The target is a pentapeptide repeat-containing protein from Pannus brasiliensis, or possibly one domain of it. The site is a broad patch made almost entirely of loops, where glycines and alanines lie among arginines, acidic residues and a few larger hydrophobic side chains.

Target sequence: MMSFSGGDLAAIREGQIKDLGGKNLAGVDLAGADLTGANLRANLRGADLTGADLRNADLRNADLRGAILLEARVSGASFAGAFLAGAVMEHLDLTGADFRGADARGTDFRGAILSGADFTSANLAGADFAGADLEEAIFFGAIARGTNFSRSNLLCANLDRCITDGALFEAACLEGTSIDRSAIVNREAK

We start from this 92-residue minibinder: MKEEKKELLEALEEFKEALKKAEGFSEELKGKAERLAEAAKRMNDMALAYFAEGLAEIFSENPETGEPYNTKKYREVYLKKLERYKEAVEKS

Structure prediction before any mutation:
Amino acid sequence: MMSFSGGDLAAIREGQIKDLGGKNLAGVDLAGADLTGANLRANLRGADLTGADLRNADLRNADLRGAILLEARVSGASFAGAFLAGAVMEHLDLTGADFRGADARGTDFRGAILSGADFTSANLAGADFAGADLEEAIFFGAIARGTNFSRSNLLCANLDRCITDGALFEAACLEGTSIDRSAIVNREAK
Amino acid sequence: MKEEKKELLEALEEFKEALKKAEGFSEELKGKAERLAEAAKRMNDMALAYFAEGLAEIFSENPETGEPYNTKKYREVYLKKLERYKEAVEKS
């Protein structure tokens, strides 16, 4: 395991070191760091990524449990296979983001822009998408047990083979989805 | 207020207070996060349950590194989220 001296951490923050795969960055203060295009297939548990520039970063299979990504720039980043329980990702612009196979149980996506994001085969049990923009997002084969989609825009989202037992759809836009609108109406008509 | 709701609010407040005082990793914080997760599950609040479970994994880091997770910076963020959960539970 590589040691991160004060010089190394500063170089990482300034974008001079971007090959960080396999590194232990748990709890590291990377707020505002230039991580554009970085290899971050790494341990980032509890890392502070507030305001970090993660555009085009490779976070596949990264351990991001409890990581704070408030105000991060993440366009083009891949989170495929990442572990995101407890991660703070509310209000992020995650347009078109890749979450295929991610473990995002209990992840906070409230108010995030996730149009076109790909959650194919992701585990989203208990995730919070309240107020999120999920237009054309892909949930094919995802597990969304108890997931909160209240007030979200799911226009034309792909929910084929998505497990939605216990999911909340209060005031969500479901036009164009595979979810049976008559089943939703029957719940509310009562 | 149902007994489960009261237990959840107590576990929430207990964890918030411990987090305010934390100086680093501790078995106490891990234990409180786990208790919060269990109380949330009894209330079927799975978002809070999984959030708390995720935090318990952070607080179980080995003490070999000796590094707190920048607890001063994290306090504001995690405490703000916990307050939002508390408000949601109070309204449920």
């Amino acid at each position: 395991m590589m040691s991160f001296s004060g010089g190394d951490l500063a170089a990482i923050r300034e974008g001079q070191i971007k090959d960080l795969g396999g590194k232990n960055l748990a709890g590291v203060d990377l707020a505002g760091a230039d991580l554009t295009g970085a290899n971050l297939r790494a341990n980032l548990r509890g890392a502070d990524l507030t305001g970090a520039d993660l555009r085009n970063a490779d976070l596949r299979n990264a351990d991001l449990r409890g990581a704070i990504l408030l105000e991060a720039r993440v366009s083009g980043a891949s989170f495929a296979g990442a572990f995101l329980a407890g991660a703070v990702m509310e209000h992020l612009d995650l347009t078109g983001a890749d979450f295929r196979g991610a473990d995002a149980r209990g992840t906070d996506f409230r108010g995030a822009i996730l149009s076109g994001a790909d959650f194919t085969s992701a585990n989203l049990a208990g995730a919070d998408f309240a107020g999120a923009d999920l237009e054309e997002a892909i949930f094919f084969g995802a597990i969304a047990r108890g997931t909160n989609f209240s007030r979200s825009n799911l226009l034309c989202a792909n929910l084929d083979r998505c497990i939605t037992d216990g999911a909340l759809f209060e005031a969500a836009c479901l036009e164009g989805t595979s979810i049976d609108r008559s089943a939703i109406v029957n719940r509310e008509a009562k | 207020m149902k007994e489960e709701k009261k237990e959840l609010l107590e576990a929430l407040e207990e964890f918030k207070e411990a987090l305010k005082k934390a100086e680093g990793f501790s078995e106490e914080l891990k234990g409180k996060a786990e208790r919060l997760a269990e109380a949330a599950k009894r209330m079927n609040d799975m978002a809070l349950a999984y959030f708390a479970e995720g935090l318990a994994e952070i607080f179980s880091e080995n003490p070999e590194t000796g590094e707190p997770y920048n607890t001063k910076k994290y306090r504001e963020v995690y405490l703000k989220k916990l307050e939002r959960y508390k408000e949601a539970v109070e309204k449920s």

Every structure and binding effect here is predicted by computation, not measured. Each mutant is built from and compared with the parent sequence, the best design so far. Changes are always in the binder, and target residues are marked as such.

Would F51→I, E61→D and R84→E together be a gain or a loss for binding to the target?

Prediction: A loss. In the parent sequence, F51 on helix 3 rests on target G86, loop residue E61 grazes target R45, and R84 on helix 4 forms a salt bridge with target E90 while lying against target R110. The mutant cannot be placed reliably on the target, so its contacts are unknown and we cannot single out one change.

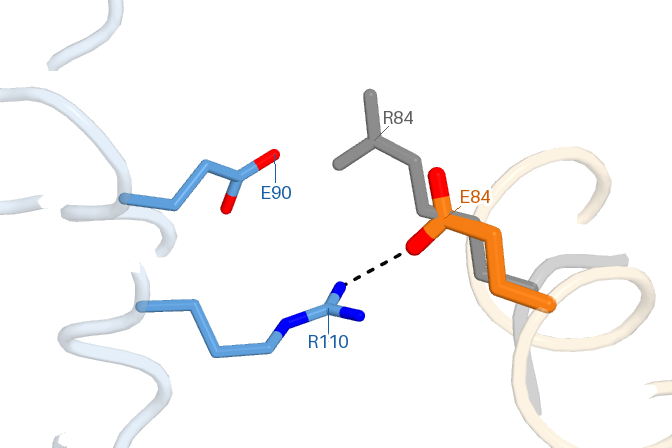
R84→E near target E90 and R110, with the old side chain gray, the new one orange and target residues blue. Only one of the repeated predictions is pictured each time, with dashes for its possible hydrogen bonds; the description keeps to bonds found in a majority of the models.

Do K16→F, K20→E and K73→E cost us anything in binding?

Prediction: Yes, binding weakens. K16 and K20 on helix 1 make no lasting target contact, whereas K73 on helix 4 forms a salt bridge with target D48. A glutamate there might repel the aspartate, but the changes come together and the mutant has no dependable modelled position.

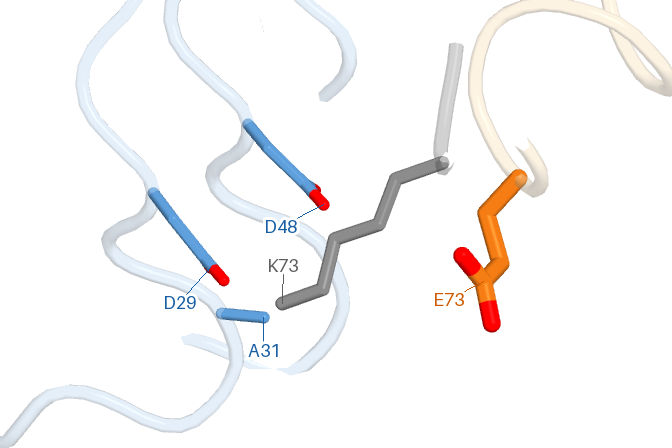
K73→E with target D29, A31 and D48.

Does M46→E improve binding?

Prediction: No, it's roughly neutral, and we keep the parent sequence. M46 on helix 3 only brushes target G126. The glutamate settles against target R145 and G146, but binder K73 loses its salt bridge with target D48, so the effects may cancel.

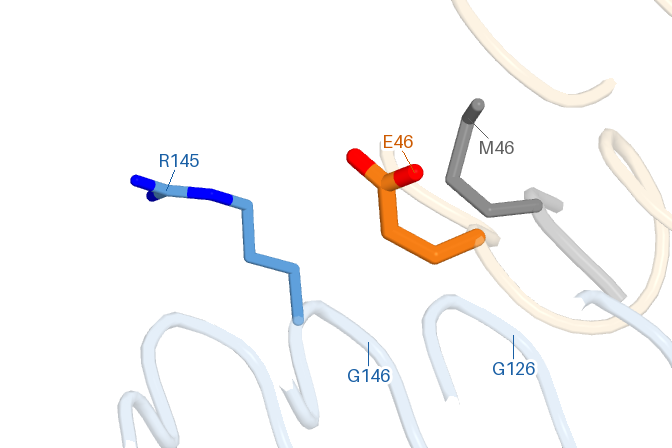
M46→E with target G126, R145 and G146.

Where does the Y74→I mutant stand relative to the parent sequence?

Prediction: Ahead of it, so I74 is carried forward. Y74 on helix 4 hydrogen-bonds to the backbone of target G46 and D48 and lies against both, as well as target I68. Isoleucine keeps only the packing against target D48. Elsewhere, binder E57 gains contact with target R65, and binder Y50 loses target G106. The local contacts don't explain the gain, though a smaller side chain may let the helices sit more comfortably.

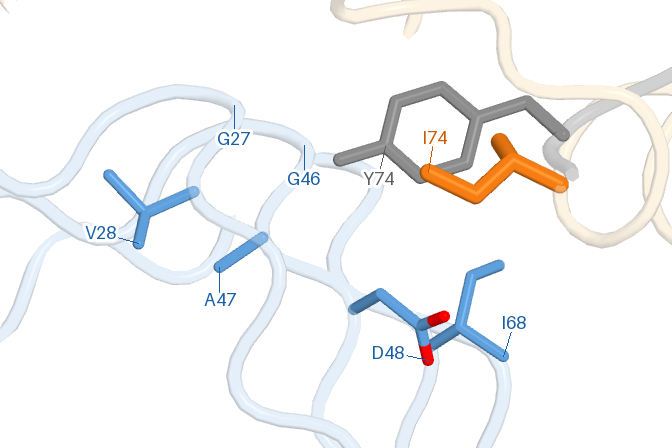
Y74→I with nearby target residues, including G46, D48 and I68.

Would K73→A, I74→E and K81→S be a gain or a loss?

Prediction: A large loss. Along helix 4 of the parent sequence, K73 touches target T50, I74 touches target D48, and K81 lies on target V88 and forms a salt bridge with target D108. No trustworthy arrangement emerges for the mutant. Shorter side chains at 73 and 81 could sacrifice packing, and E74 could repel target D48, but we cannot separate these effects.

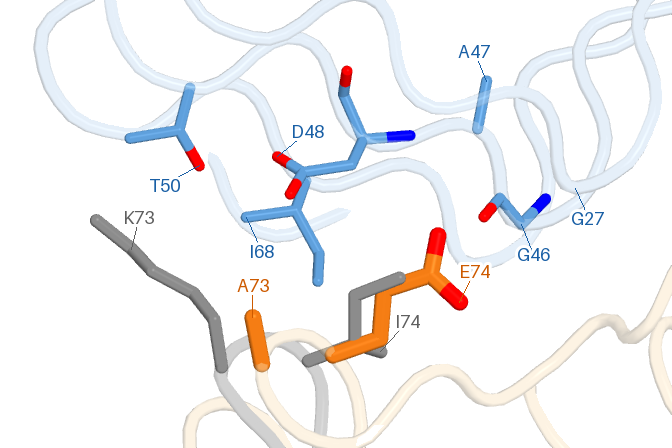
I74→E and K73→A with target residues including D48, T50 and I68.

With I74 now in place, does M46→E cost us anything?

Prediction: Yes, it costs binding. Here M46 has no stable target contact, and the glutamate merely skims target A125, without the earlier packing against target R145 and G146. Binder E57 also loses target R65. A change that is neutral in one sequence can be harmful in a close relative.

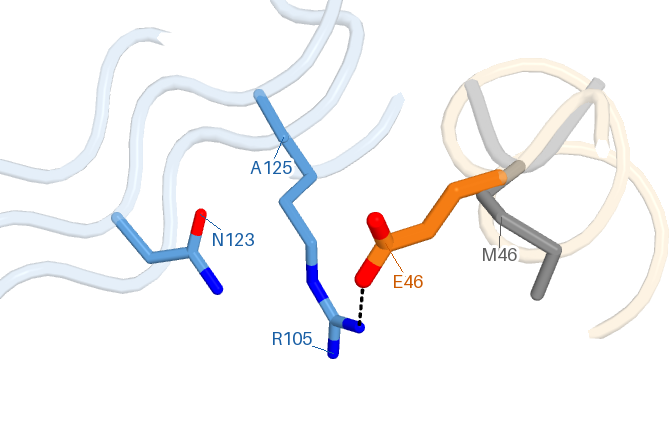
M46→E near target R105, N123 and A125, with the old binder laid onto the new pose.

Do S60→G, E61→S and E67→W improve binding?

Prediction: No, they make it worse. S60 on helix 3 and loop residue E67 lightly touch target R45 and L9, respectively, and their replacements hold no steady contact. E61's salt bridge with target R45 dwindles to a faint touch from serine. Target G126 also trades binder A47 for Y50. The lost charge pair is a plausible cause, though it isn't tested alone.

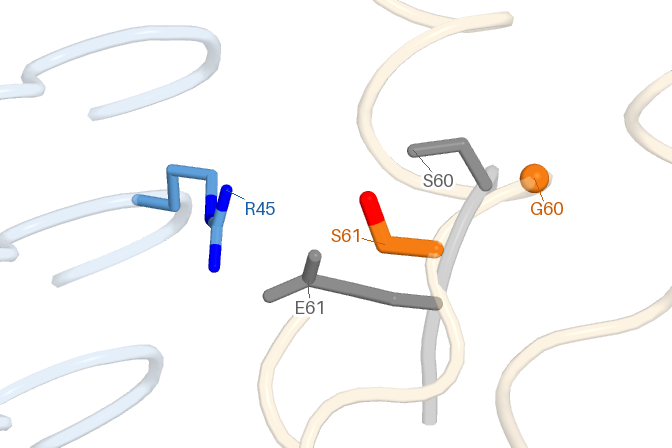
E61→S and S60→G near target R45, with the old binder overlaid on the new pose.

Where does A47→L stand against the parent sequence?

Prediction: Behind it. A47 on helix 3 sits against target G126, and leucine extends that contact to target G106, A127 and D128. Touching more residues need not mean fitting better: glycine allows a helix to approach closely, and the added bulk may hinder that approach.

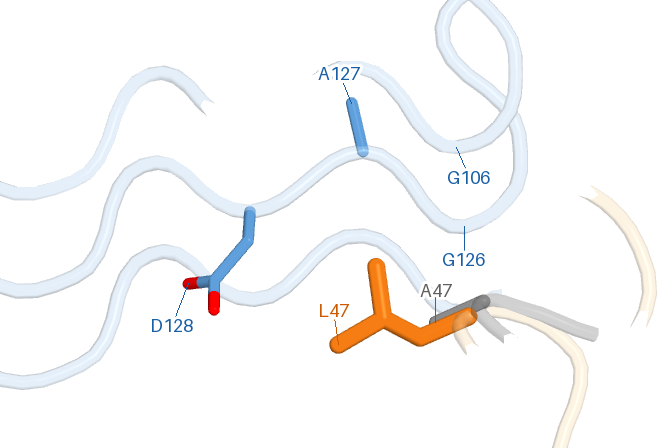
A47→L with target G106, G126, A127 and D128.

Would Y50→L be a gain or a loss?

Prediction: A large loss. Y50 on helix 3 lies against target R105 and A125, while the leucine mutant finds no convincing placement. A flat ring with a polar hydroxyl suits the neighbourhood of an arginine, and a branched, purely hydrophobic side chain is probably a poor substitute.

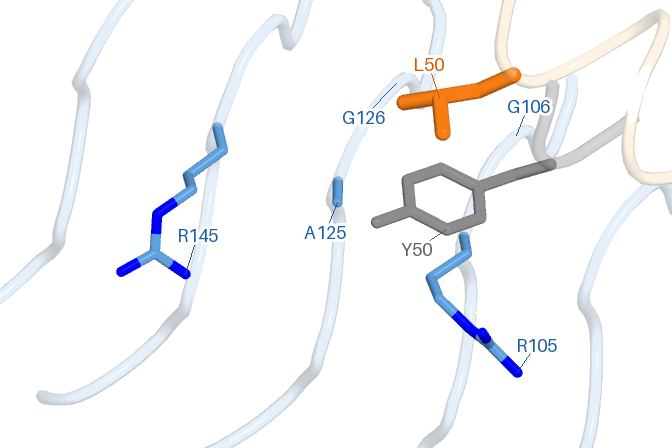
Y50→L with target residues including R105, G106 and A125.

Does V77→N cost us anything in binding?

Prediction: Yes, a great deal. V77 on helix 4 nestles against target I68, L70 and V88, a hydrophobic patch. With asparagine, the binder's position becomes uncertain. Burying an amide among side chains that offer no hydrogen bonds is the likely penalty.

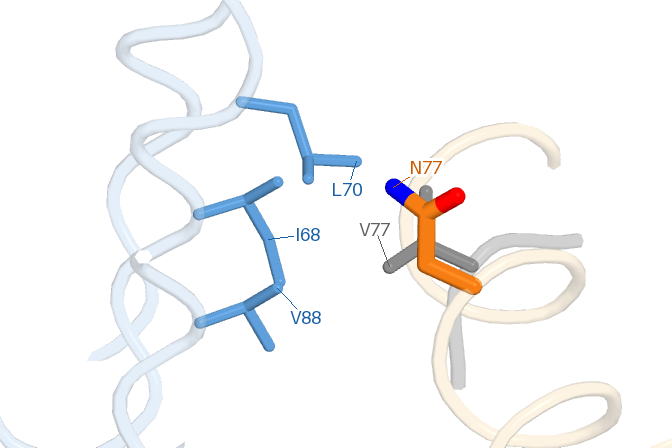
V77→N with target I68, L70 and V88.

Does L55→N improve binding?

Prediction: No, it makes binding worse. L55 on helix 3 only just reaches target G66, and asparagine has no persistent contact. Binder A47 and F51 also come away from target G126 and G86, respectively. This suggests that leucine helps position the helix, despite contributing little direct contact.

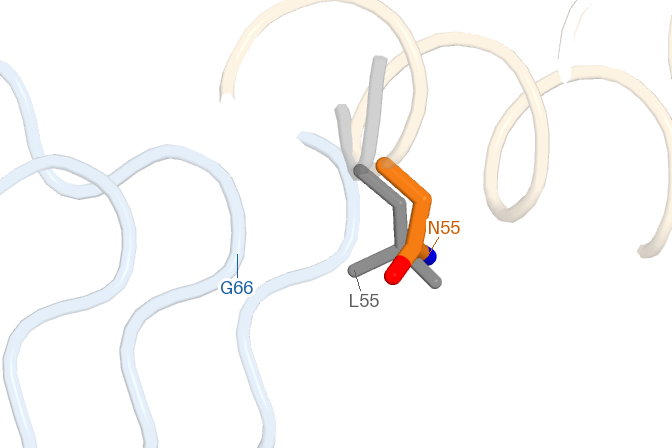
L55→N with target G66.

Where does the Y50→K mutant stand?

Prediction: Far behind the parent sequence. The ring that meets target R105 and A125 gives way to a flexible, positively charged chain, and the complex can no longer be modelled with confidence. Repulsion from the arginine may contribute, but leucine fares badly too, which points to the missing tyrosine as the shared problem.

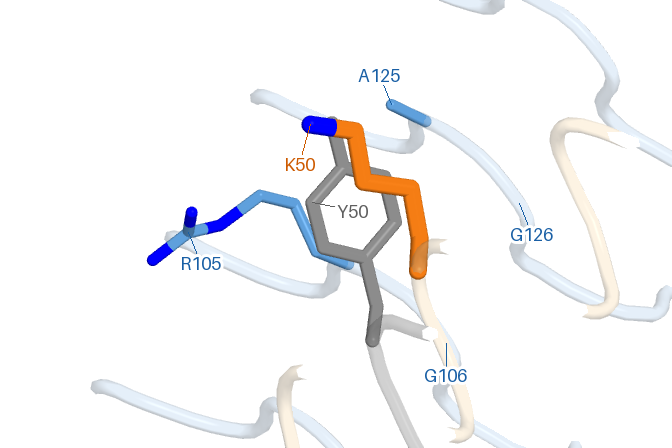
Y50→K with target R105, G106, A125 and G126.

Would I58→V be a gain or a loss?

Prediction: A gain, and V58 joins I74 in the parent sequence. At this helix 3 position, both side chains rest on target G46 and G66. Binder N70 gains a contact with target D29 and a hydrogen bond to target D48, while binder Y69 loses target A26. Trimming one carbon over the glycines may let the nearby loop settle differently.

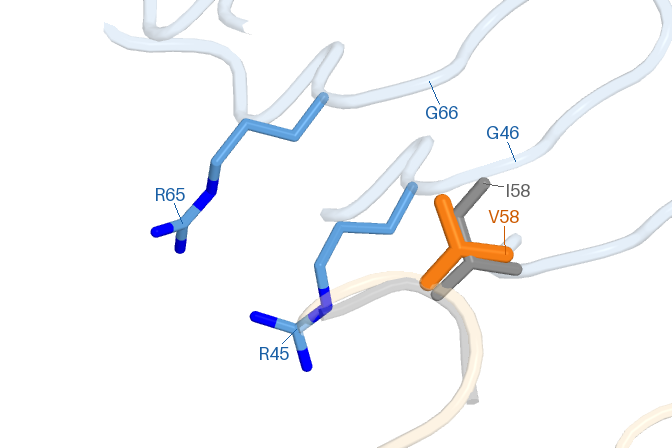
I58→V with target R45, G46, R65 and G66.

Do A47→L, E57→D and Y69→F cost us anything?

Prediction: Yes, binding suffers. L47 again spreads beyond target G126 to target A127 and D128. On helix 3, D57 keeps the glutamate's contact with target R65 and adds a salt bridge, while loop residue F69 lies on target G27 as the tyrosine does. Leucine is the natural suspect because it is unfavorable alone, although the other changes may share the blame.

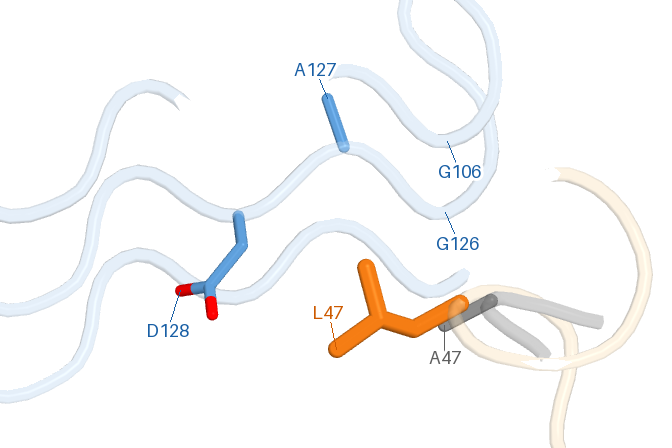
A47→L beside target G106, G126, A127 and D128.

Does Y50→Q improve binding?

Prediction: No, binding is worse. Glutamine keeps the contact with target R105 but exchanges target A125 for G106, and binder V58 loses target G66. The setback is smaller than with leucine or lysine, albeit from a different parent sequence. A flat, neutral amide may partly imitate the tyrosine ring.

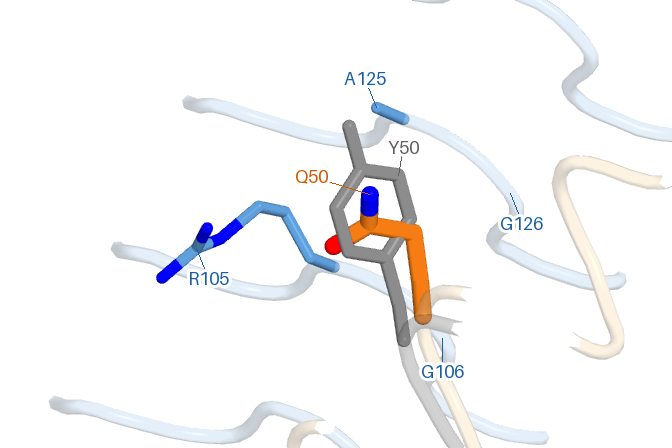
Y50→Q with target R105, G106, A125 and G126.

Where does the mutant with G54→A, K73→R and K81→E stand relative to the parent sequence?

Prediction: Ahead of it, and all three changes are kept. G54 on helix 3 grazes target R65, G66 and A85, whereas alanine rests properly on target A85. R73 retains the lysine's contact with target T50 and adds a salt bridge with target D48. At 81, the salt bridge switches from target D108 to target R110, formerly a like-charged neighbour. E81 also touches target V88, though it lies near the negative target E90 and D108. Binder V58 loses target G66, and binder N70 loses target D29 and D48. Closer packing and the new charge pairs may outweigh these costs, but no single change can take the credit.

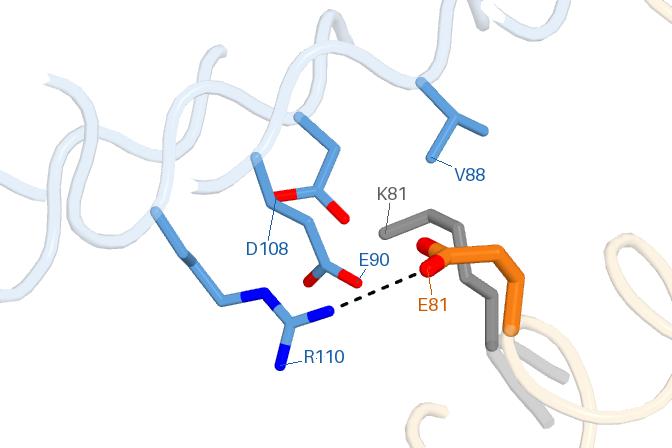
K81→E with target V88, E90, D108 and R110.

This mutant is the best design overall. It carries G54→A, I58→V, K73→R, Y74→I and K81→E, has a confidently modelled interface, and is predicted to bind far better than the starting design.

Final sequence: MKEEKKELLEALEEFKEALKKAEGFSEELKGKAERLAEAAKRMNDMALAYFAEALAEVFSENPETGEPYNTKRIREVYLKELERYKEAVEKS

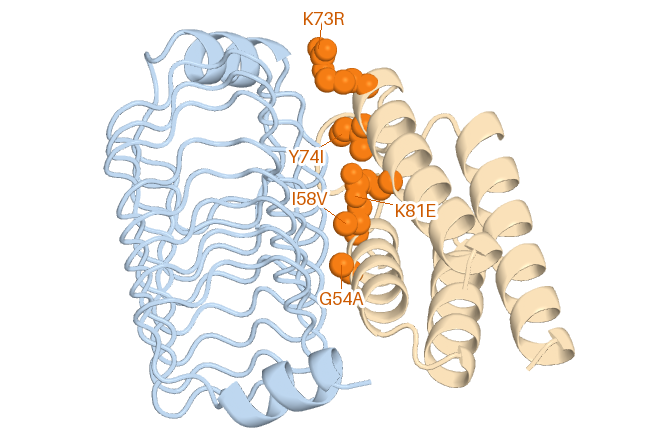
The whole final complex, with the target pale blue, the binder pale orange and side chains that differ from the start as orange spheres.

So what does this target want from a binder? The predictions favor an interface carried by helices 3 and 4. The clearest preferences are for tyrosine at 50, against target R105 and A125, and a hydrophobic residue such as valine at 77, against target I68, L70 and V88. They also favor restraint in size, with alanine over leucine at 47, valine over isoleucine at 58 and isoleucine over tyrosine at 74. Leucine at 55 appears to give support. Binder F51, A54 and Y78 cover target G86, A85 and G66, respectively, though none is tested alone.

Around this packing, the favored design pairs opposite charges: binder E61 with target R45, binder R73 with target D48, binder E81 with target R110, and binder R84 with target D108 and D128. These positions change only in groups, so their individual worth is less certain. The predictions argue against replacing Y50 with leucine, lysine or glutamine, putting a polar amide at 55 or 77, adding bulk at 47, or assuming that more contacts make a better design.